The target is a TIR domain-containing protein from Bacteroidota, and the binder is a small helical protein of 67 residues.

Target sequence: MALNRYYYPTKYESRNKVLSLGIKCVFISHQQKDKDAAKKIVDYLIEAGIDVYFDDYDGDLRIHHQSNNAKAVTDSIRKGINNSSHMLVVVSPNTLYSTWVPFEIGYGYDKTDLFVLCLKGIPKGGLPEYVRSATIVRDIYDLNNLVSRISKIDKEILLKTKMLSDYGSYTNPLSNVMDAMISDPYN

Starting binder, the first template: GEEARRFLMNVMVEQLQFFVGKYRKYKAEGDKKKAKVYRALVKEQVRLLKTLFPEELAELDAEELLQ

Here is the predicted structure of the unmutated complex.
């Protein structure tokens, strides 16, 4: 059963060790306004058999208090990276222009396998250049492909075993928080 | 307050210095993909700083930092 490794961290707190043990764990980096949507993504990943690193209670609180303790924010990101194989930066229309999104991407970009996940409501062409330079999970179609890549399980098998939901189904747990499929997210 | 505003500016300037350092490192190593990412981050951080602190940082210039 997949774990939330925020509550069950690895012994060594080292990404190299996580990778060497074959642990598939996604660090979810998000801001307070996106917490409810991020929790749905966490549940979706857990259902797919992928571990997560997600702070239910105060991950966003540290970002909201950025003016008071930049070191604590950096330490939190470092712990997430060290306990995971991948990093998923969650953005939305409400948080995309937060002063911390560039830092999350810039800090994680050369330390882990980093992706930017777009919640529903960002218009076409609305992603800044620095976000577009990262690998983007723009819709549920992209997320299902990422799950297949991380787990190394064929997407068709994940769908048949109901570890994933079809991206186009209105019953997909993420249908209200992500677009099903966007043909051209840059335009 | 003014103390909180100045603290935010200082934190964002530290972040900018971090991005500039990464840009220079990867440019010197010939890693064009990573250098391009950090160049974009430098440009965005300068834009944000000038938007939030237009009087204090009026002369901040991304192109000078990226030389």

Every structure here is a computed model, and every effect on binding is a prediction drawn from such models, not a laboratory measurement.

The first trial makes two edits to the binder, Y26L + K34L. Together they are computed to be strongly unfavorable, so the template stays as it is. Y26 sits on the first helix, where it packs against target D110 and hydrogen-bonds to it. K34 is on the second helix and lies against target Y109. Neither leucine has a dependable placement in the model, so their new contacts can't be described. Leucine can't form the side-chain hydrogen bond that tyrosine makes, and it lacks lysine's charge. Either loss may matter, but the pair was tested together and the trial can't divide the blame.

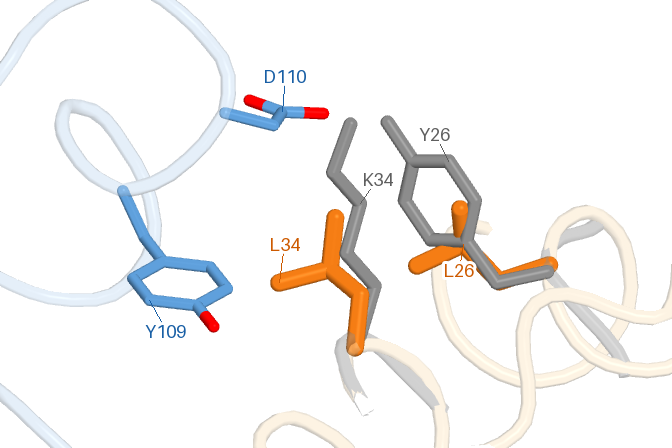
The edit Y26L + K34L, with the old side chains in gray, the new ones in orange and target residues Y109 and D110 in blue. The close-ups each come from a single predicted structure, whose polar contacts are dashed; the description keeps to bonds found in a majority of the models.

The second trial pairs F7E with Y38Q. The predicted effect is negative, and large; neither edit is kept. F7 is near the beginning of the first helix and packs on target N68. Y38, on the second helix, is busier: it packs on target G106 and Y109, hydrogen-bonds to the backbone of G106 and makes another hydrogen bond to D110. The model settles on no reliable position for E7 or Q38. Glutamine is polar like tyrosine's hydroxyl but has no aromatic ring to lay against Y109, which may be part of the problem. With two edits made at once, that remains a suspicion.

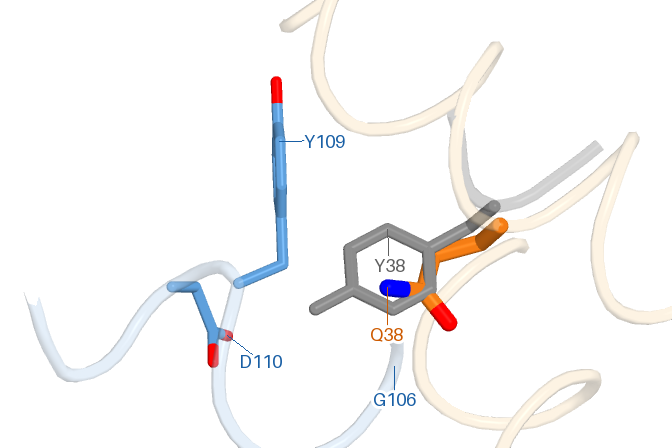
The edit Y38Q, shown with target residues G106, Y109 and D110.

Trial three is a single edit, F18E, on the first helix. It is computed to be unfavorable, and the template keeps its phenylalanine. F18 packs on target Y107. The glutamate that replaces it gives up that contact and only grazes target K111. Two other binder residues pick up contacts, E44 with P102 and L48 with T99, but they don't rescue the design. A plausible reading is that an aromatic side chain suits Y107 better than a charged one, and that having the opposite charge to K111 isn't enough to compensate.

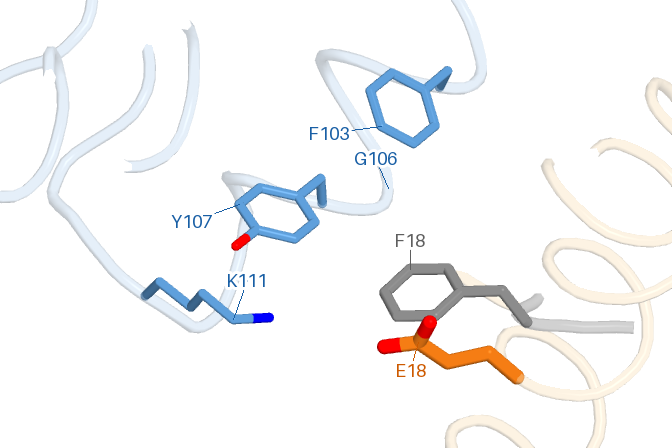
The edit F18E, shown with target residues F103, G106, Y107 and K111.

The fourth trial returns to position 7 with F7E alone. This time the predicted effect is positive, and E7 joins the template. In contact terms the edit looks like a loss: F7 packs on target N68, while E7 makes only slight contact with it. The contacts therefore don't explain the gain. At most, one can infer that a charged side chain is well tolerated beside a polar asparagine. The result also sheds light on the second trial, where the same edit came with Y38Q: since F7E is favorable by itself, suspicion shifts toward the glutamine at 38.

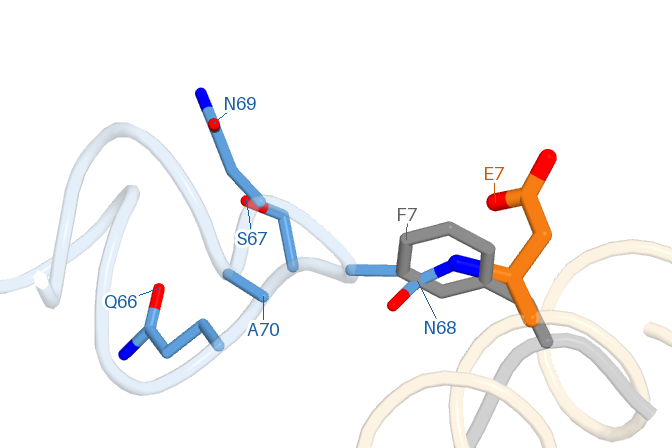
The edit F7E, shown with target residues Q66, S67, N68, N69 and A70.

In trial five, F18W and Y38F go in together. The pair is computed to be favorable, and both are carried forward. On the first helix, W18 keeps the contact with target Y107 and adds G106 and D110. On the second, F38 still packs on target G106 and Y109 but gives up both of tyrosine's hydrogen bonds. Nearby, binder F19 no longer packs on G106, and Y26 no longer packs on D110, though its hydrogen bond remains. The larger aromatic surface of tryptophan may outweigh the lost hydrogen bonds. How much each edit contributes is unknown, but the pair shows that the hydroxyl at 38 can be given up in this setting.

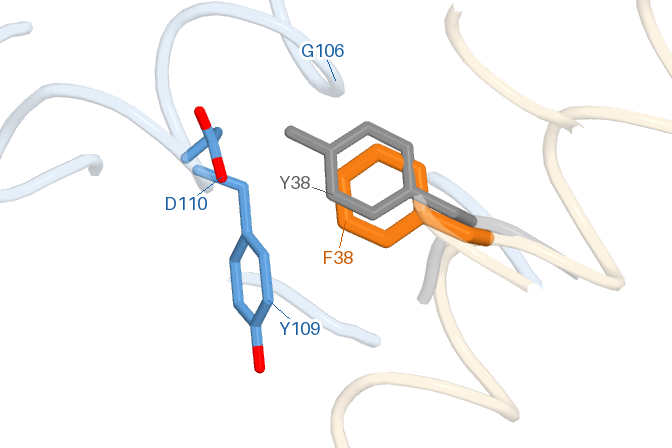
The edit Y38F, shown with target residues G106, Y109 and D110.

Trial six shortens the new acid at position 7 with E7D. The predicted effect is neutral, and the template retains glutamate. E7 lightly touches target N68 and A70; D7 lightly touches S67 instead. Both side chains carry a negative charge and neither is firmly engaged, which probably explains why one methylene group more or less makes no visible difference.

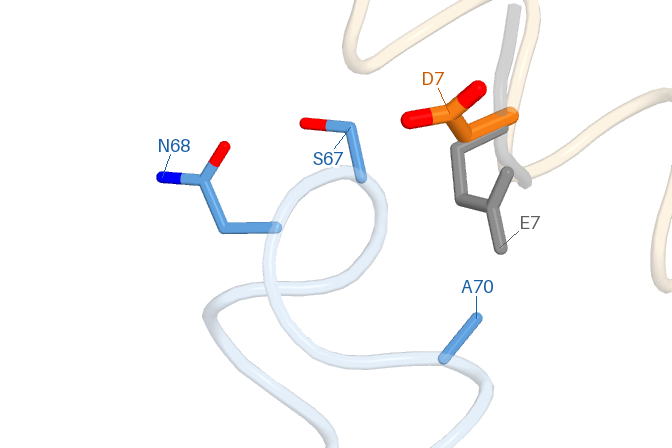
The edit E7D, shown with target residues S67, N68 and A70.

The seventh trial combines Q15W + W18E, two edits on the first helix. It is computed to be unfavorable, and neither is adopted. Q15 packs on target F103, and W15 extends that contact to W100. Meanwhile W18's contacts with target G106, Y107 and D110 disappear, and E18 finds no lasting partner. The neighbors rearrange: F19 trades F103 for G106, Y26 packs on D110 again, and L48 reaches T99. The likeliest cost is the loss of the aromatic at 18, because glutamate was also unfavorable there when tried alone. The effect of W15 on its own can't be read from this trial.

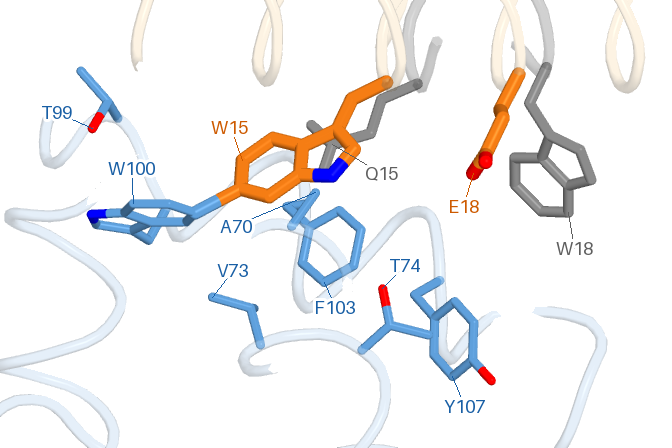
The edit Q15W + W18E, shown with target residues A70, V73, T74, T99, W100, F103 and Y107.

Trial eight is K34R, on the second helix. The predicted effect is negligible, and lysine stays. Both side chains pack on target Y109. They are both long and positively charged, so the simplest inference is that this place accepts either one.

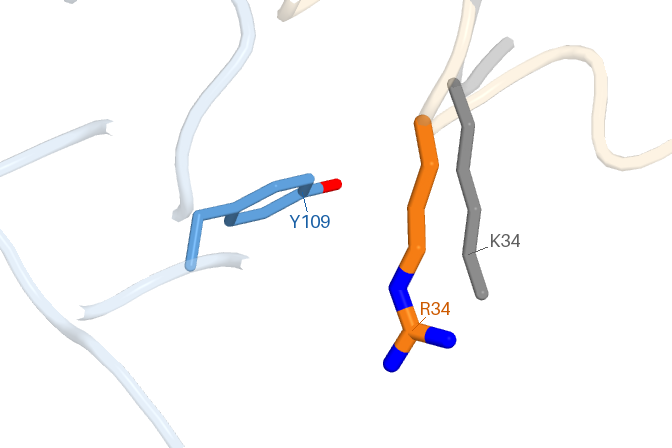
The edit K34R, shown with target residue Y109.

Trial nine enlarges two neighbors on the second helix, A40F + L41Y. The predicted effect is strongly negative, and the template is unchanged. A40 is a small residue resting against target E129 and Y130, and L41 packs on target P102 and Y130. Neither new aromatic has a trustworthy position in the model. Both edits add bulk where the template already lies against the target, so crowding is a reasonable suspicion. Whether one of them or both are at fault isn't resolved.

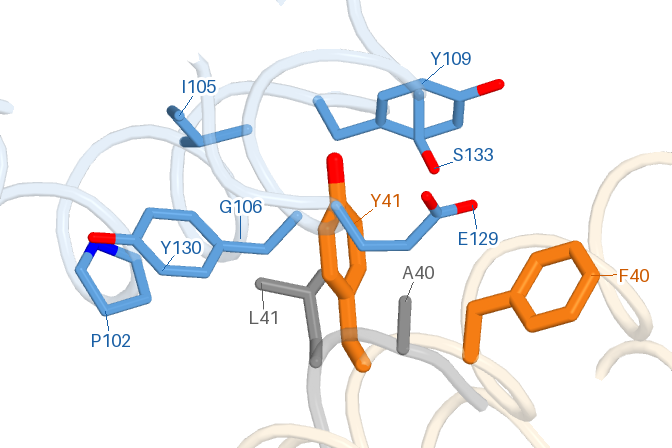
The edit A40F + L41Y, shown with target residues P102, I105, G106, Y109, E129, Y130 and S133.

Trial ten, Y26F, removes a single hydroxyl from the first helix. The predicted effect is about nil, and tyrosine is kept. Y26 hydrogen-bonds to target D110; F26 loses that bond and has only faint contact with the same residue. The hydrogen bond thus appears to be worth little in this template. That also makes its loss a weak explanation for the heavy penalty in the first trial, although that trial used an earlier template and a different replacement.

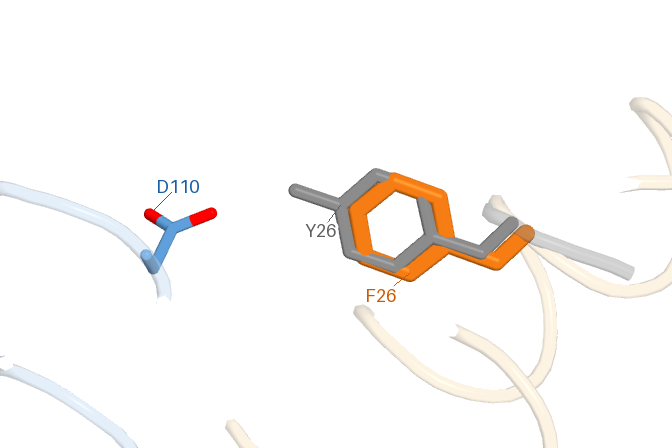
The edit Y26F, shown with target residue D110.

Trial eleven moves to the start of the binder chain with G1V + E3D. The pair is computed to be unfavorable, and neither edit is taken up. None of the four side chains, old or new, makes a lasting contact with the target. The one change recorded is a gain, L48 packing on target T99. The contacts leave this result unexplained, and it is a useful reminder that residues away from the interface can still shift a prediction.

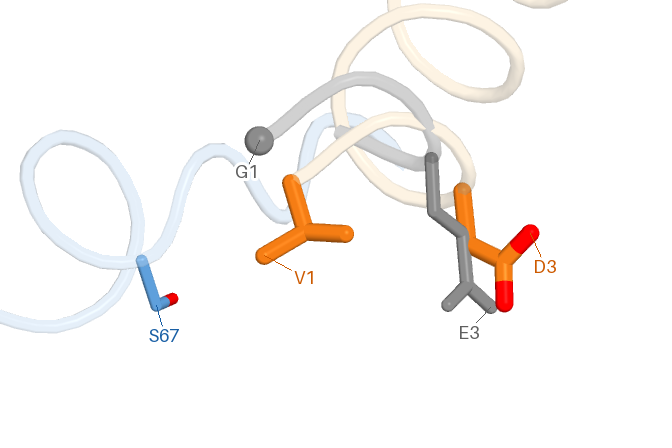
The edit G1V + E3D, shown with target residue S67.

Trial twelve is K22R, on the first helix. Its predicted effect is essentially zero, so lysine remains. K22 packs on target D110 and forms a salt bridge with it. R22 keeps the salt bridge but not the packing. What the two share is a positive charge facing an acid, and that is probably the feature that counts.

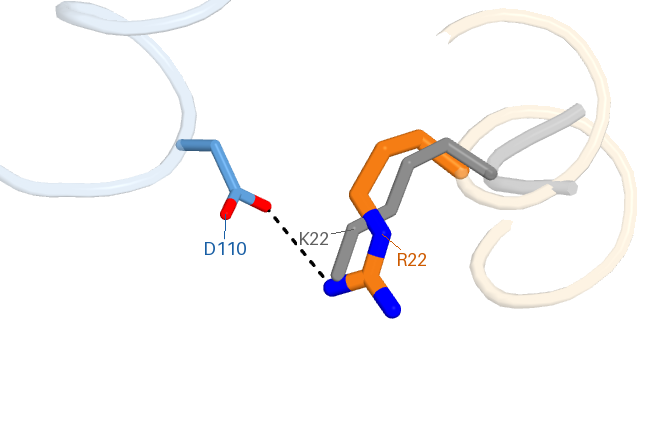
The edit K22R, shown with target residue D110.

Trial thirteen makes two edits to the second helix, V37Y + L48N. They are computed to be strongly unfavorable together, and the template keeps V37 and L48. The contacts alone might suggest otherwise. V37 packs on target Y109 and S133, while Y37 reaches those two plus Y130 and A134, and its side chain hydrogen-bonds to the backbone of Y130. Binder Q15 also gains W100. On the debit side, L48 packs on target P102, and N48 hardly meets it. Exchanging a greasy side chain for a polar one beside a proline may be costly, but the trial doesn't show which edit does the damage.

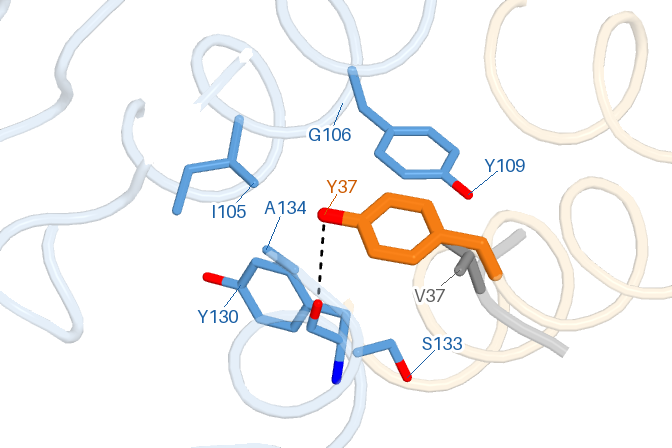
The edit V37Y, shown with target residues I105, G106, Y109, Y130, S133 and A134.

Trial fourteen joins A4V, on the first helix, with F38N, on the second. The predicted effect is negative, and both are dropped. V4 gains packing on target N68, where A4 had no steady partner. F38, however, packs on target G106 and Y109, and N38 holds on to neither. Binder F19 also loses its contact with P102. A short polar side chain is a poor substitute for an aromatic ring against Y109, and this is the likelier source of the loss, though A4V isn't tested separately.

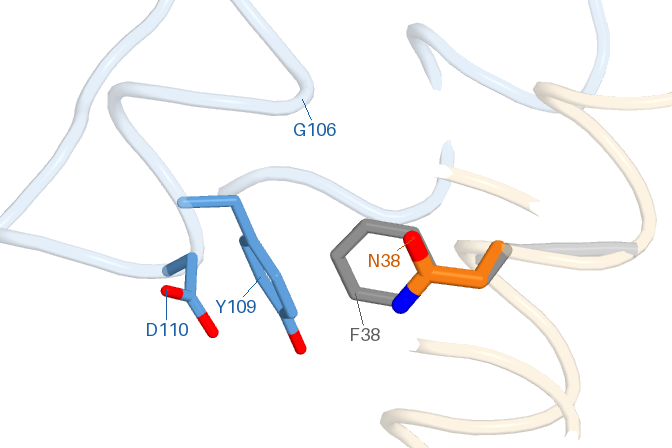
The edit F38N, shown with target residues G106, Y109 and D110.

Trial fifteen is V37F by itself. It is computed to be strongly favorable, and F37 enters the template. Valine's contacts with target Y109 and S133 are kept, and the phenylalanine adds I105, G106, Y130 and A134. Binder L8 also begins to pack on T99. A larger, nonpolar, aromatic side chain plausibly fills this site better than valine does. Looking back at trial thirteen, an aromatic ring at 37 is evidently acceptable, so the trouble there came from L48N, from tyrosine's added hydroxyl, or from the combination.

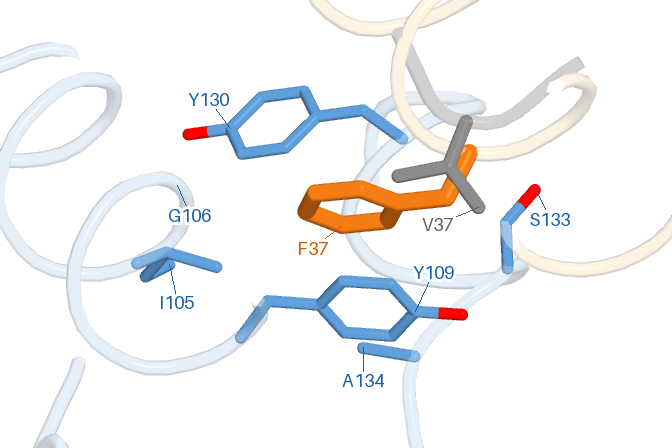
The edit V37F, shown with target residues I105, G106, Y109, Y130, S133 and A134.

Trial sixteen, F38S, tests position 38 in isolation. The predicted effect is strongly negative, and phenylalanine stays. S38 makes no steady contact, so the packing on target G106 and Y109 is gone. L41 picks up G106 and L48 picks up T99, while L8 loses T99 and F19 loses P102. Serine is too small and too polar to replace the ring, which is the probable reason for the drop. Because nothing else was edited, this is the cleanest evidence for an aromatic here.

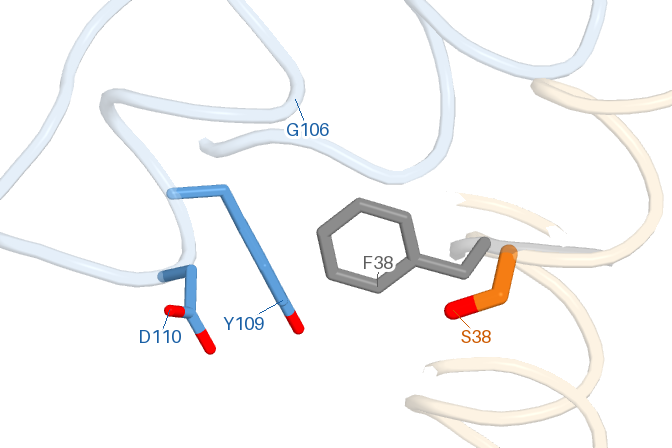
The edit F38S, shown with target residues G106, Y109 and D110.

Trial seventeen is F19R, on the first helix. It is computed to be strongly unfavorable, and F19 is retained. F19 packs on target P102 and F103; R19 has no placement the model can vouch for. Putting a positive charge where a nonpolar ring met a proline and a phenylalanine is the likely fault.

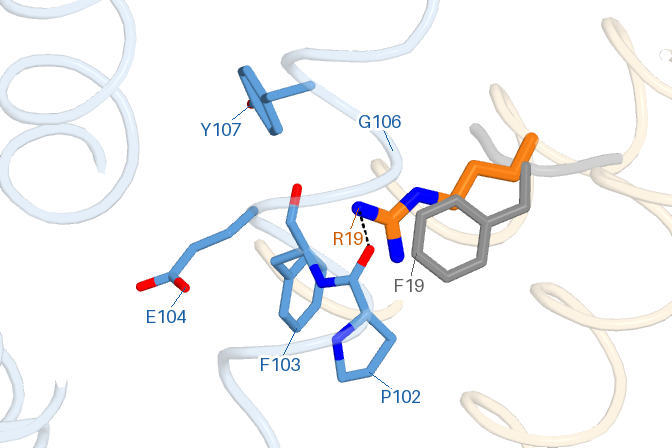
The edit F19R, shown with target residues P102, F103, E104, G106 and Y107.

The best design overall is therefore the template from trial fifteen, which carries F7E, F18W, Y38F and V37F. Its predicted advantage over the starting binder is large.

Final binder: GEEARRELMNVMVEQLQWFVGKYRKYKAEGDKKKAKFFRALVKEQVRLLKTLFPEELAELDAEELLQ

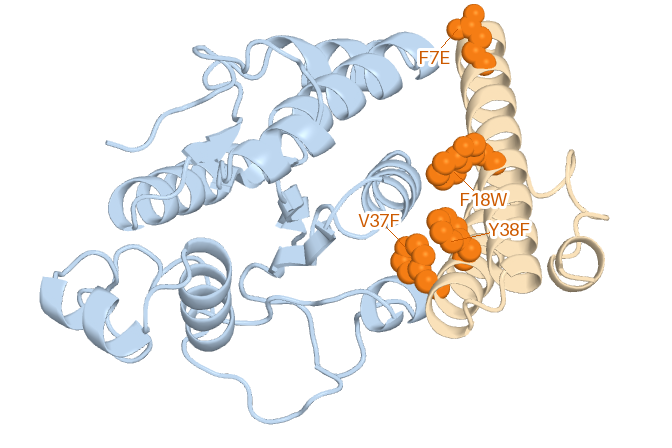
The whole final complex, with the target in pale blue, the binder in pale orange and the side chains that differ from the start as orange spheres.

What does this target want from a binder? The predictions favor a nonpolar, largely aromatic core. Position 37 is the clearest case: phenylalanine, spread over target I105, G106, Y109, Y130, S133 and A134, is far better than valine, while tyrosine is in doubt because it was tried only alongside L48N. Position 38 calls for an aromatic against G106 and Y109. Serine fails there alone, and asparagine and glutamine fail in company. Position 19 should stay phenylalanine, facing P102 and F103, and not become arginine. Position 18 favors an aromatic near Y107; tryptophan looks good, though it arrived together with Y38F, and glutamate is best avoided.

Around that core, charge has its place. A positive side chain at 22, lysine or arginine, suits target D110, and either also serves at 34 beside Y109. Position 26 accepts tyrosine or phenylalanine, while leucine is doubtful, having been tested only with K34L. At position 7, near N68, an acid is preferred to phenylalanine, and its length hardly matters.

Some cautions are less certain. The predictions advise against enlarging A40 and L41 together, and against pairing L48N with a tyrosine at 37, but the separate effects are unknown. Lastly, more contacts don't guarantee a better prediction: F7E gains while touching less, and V37Y + L48N loses even though Y37 touches more.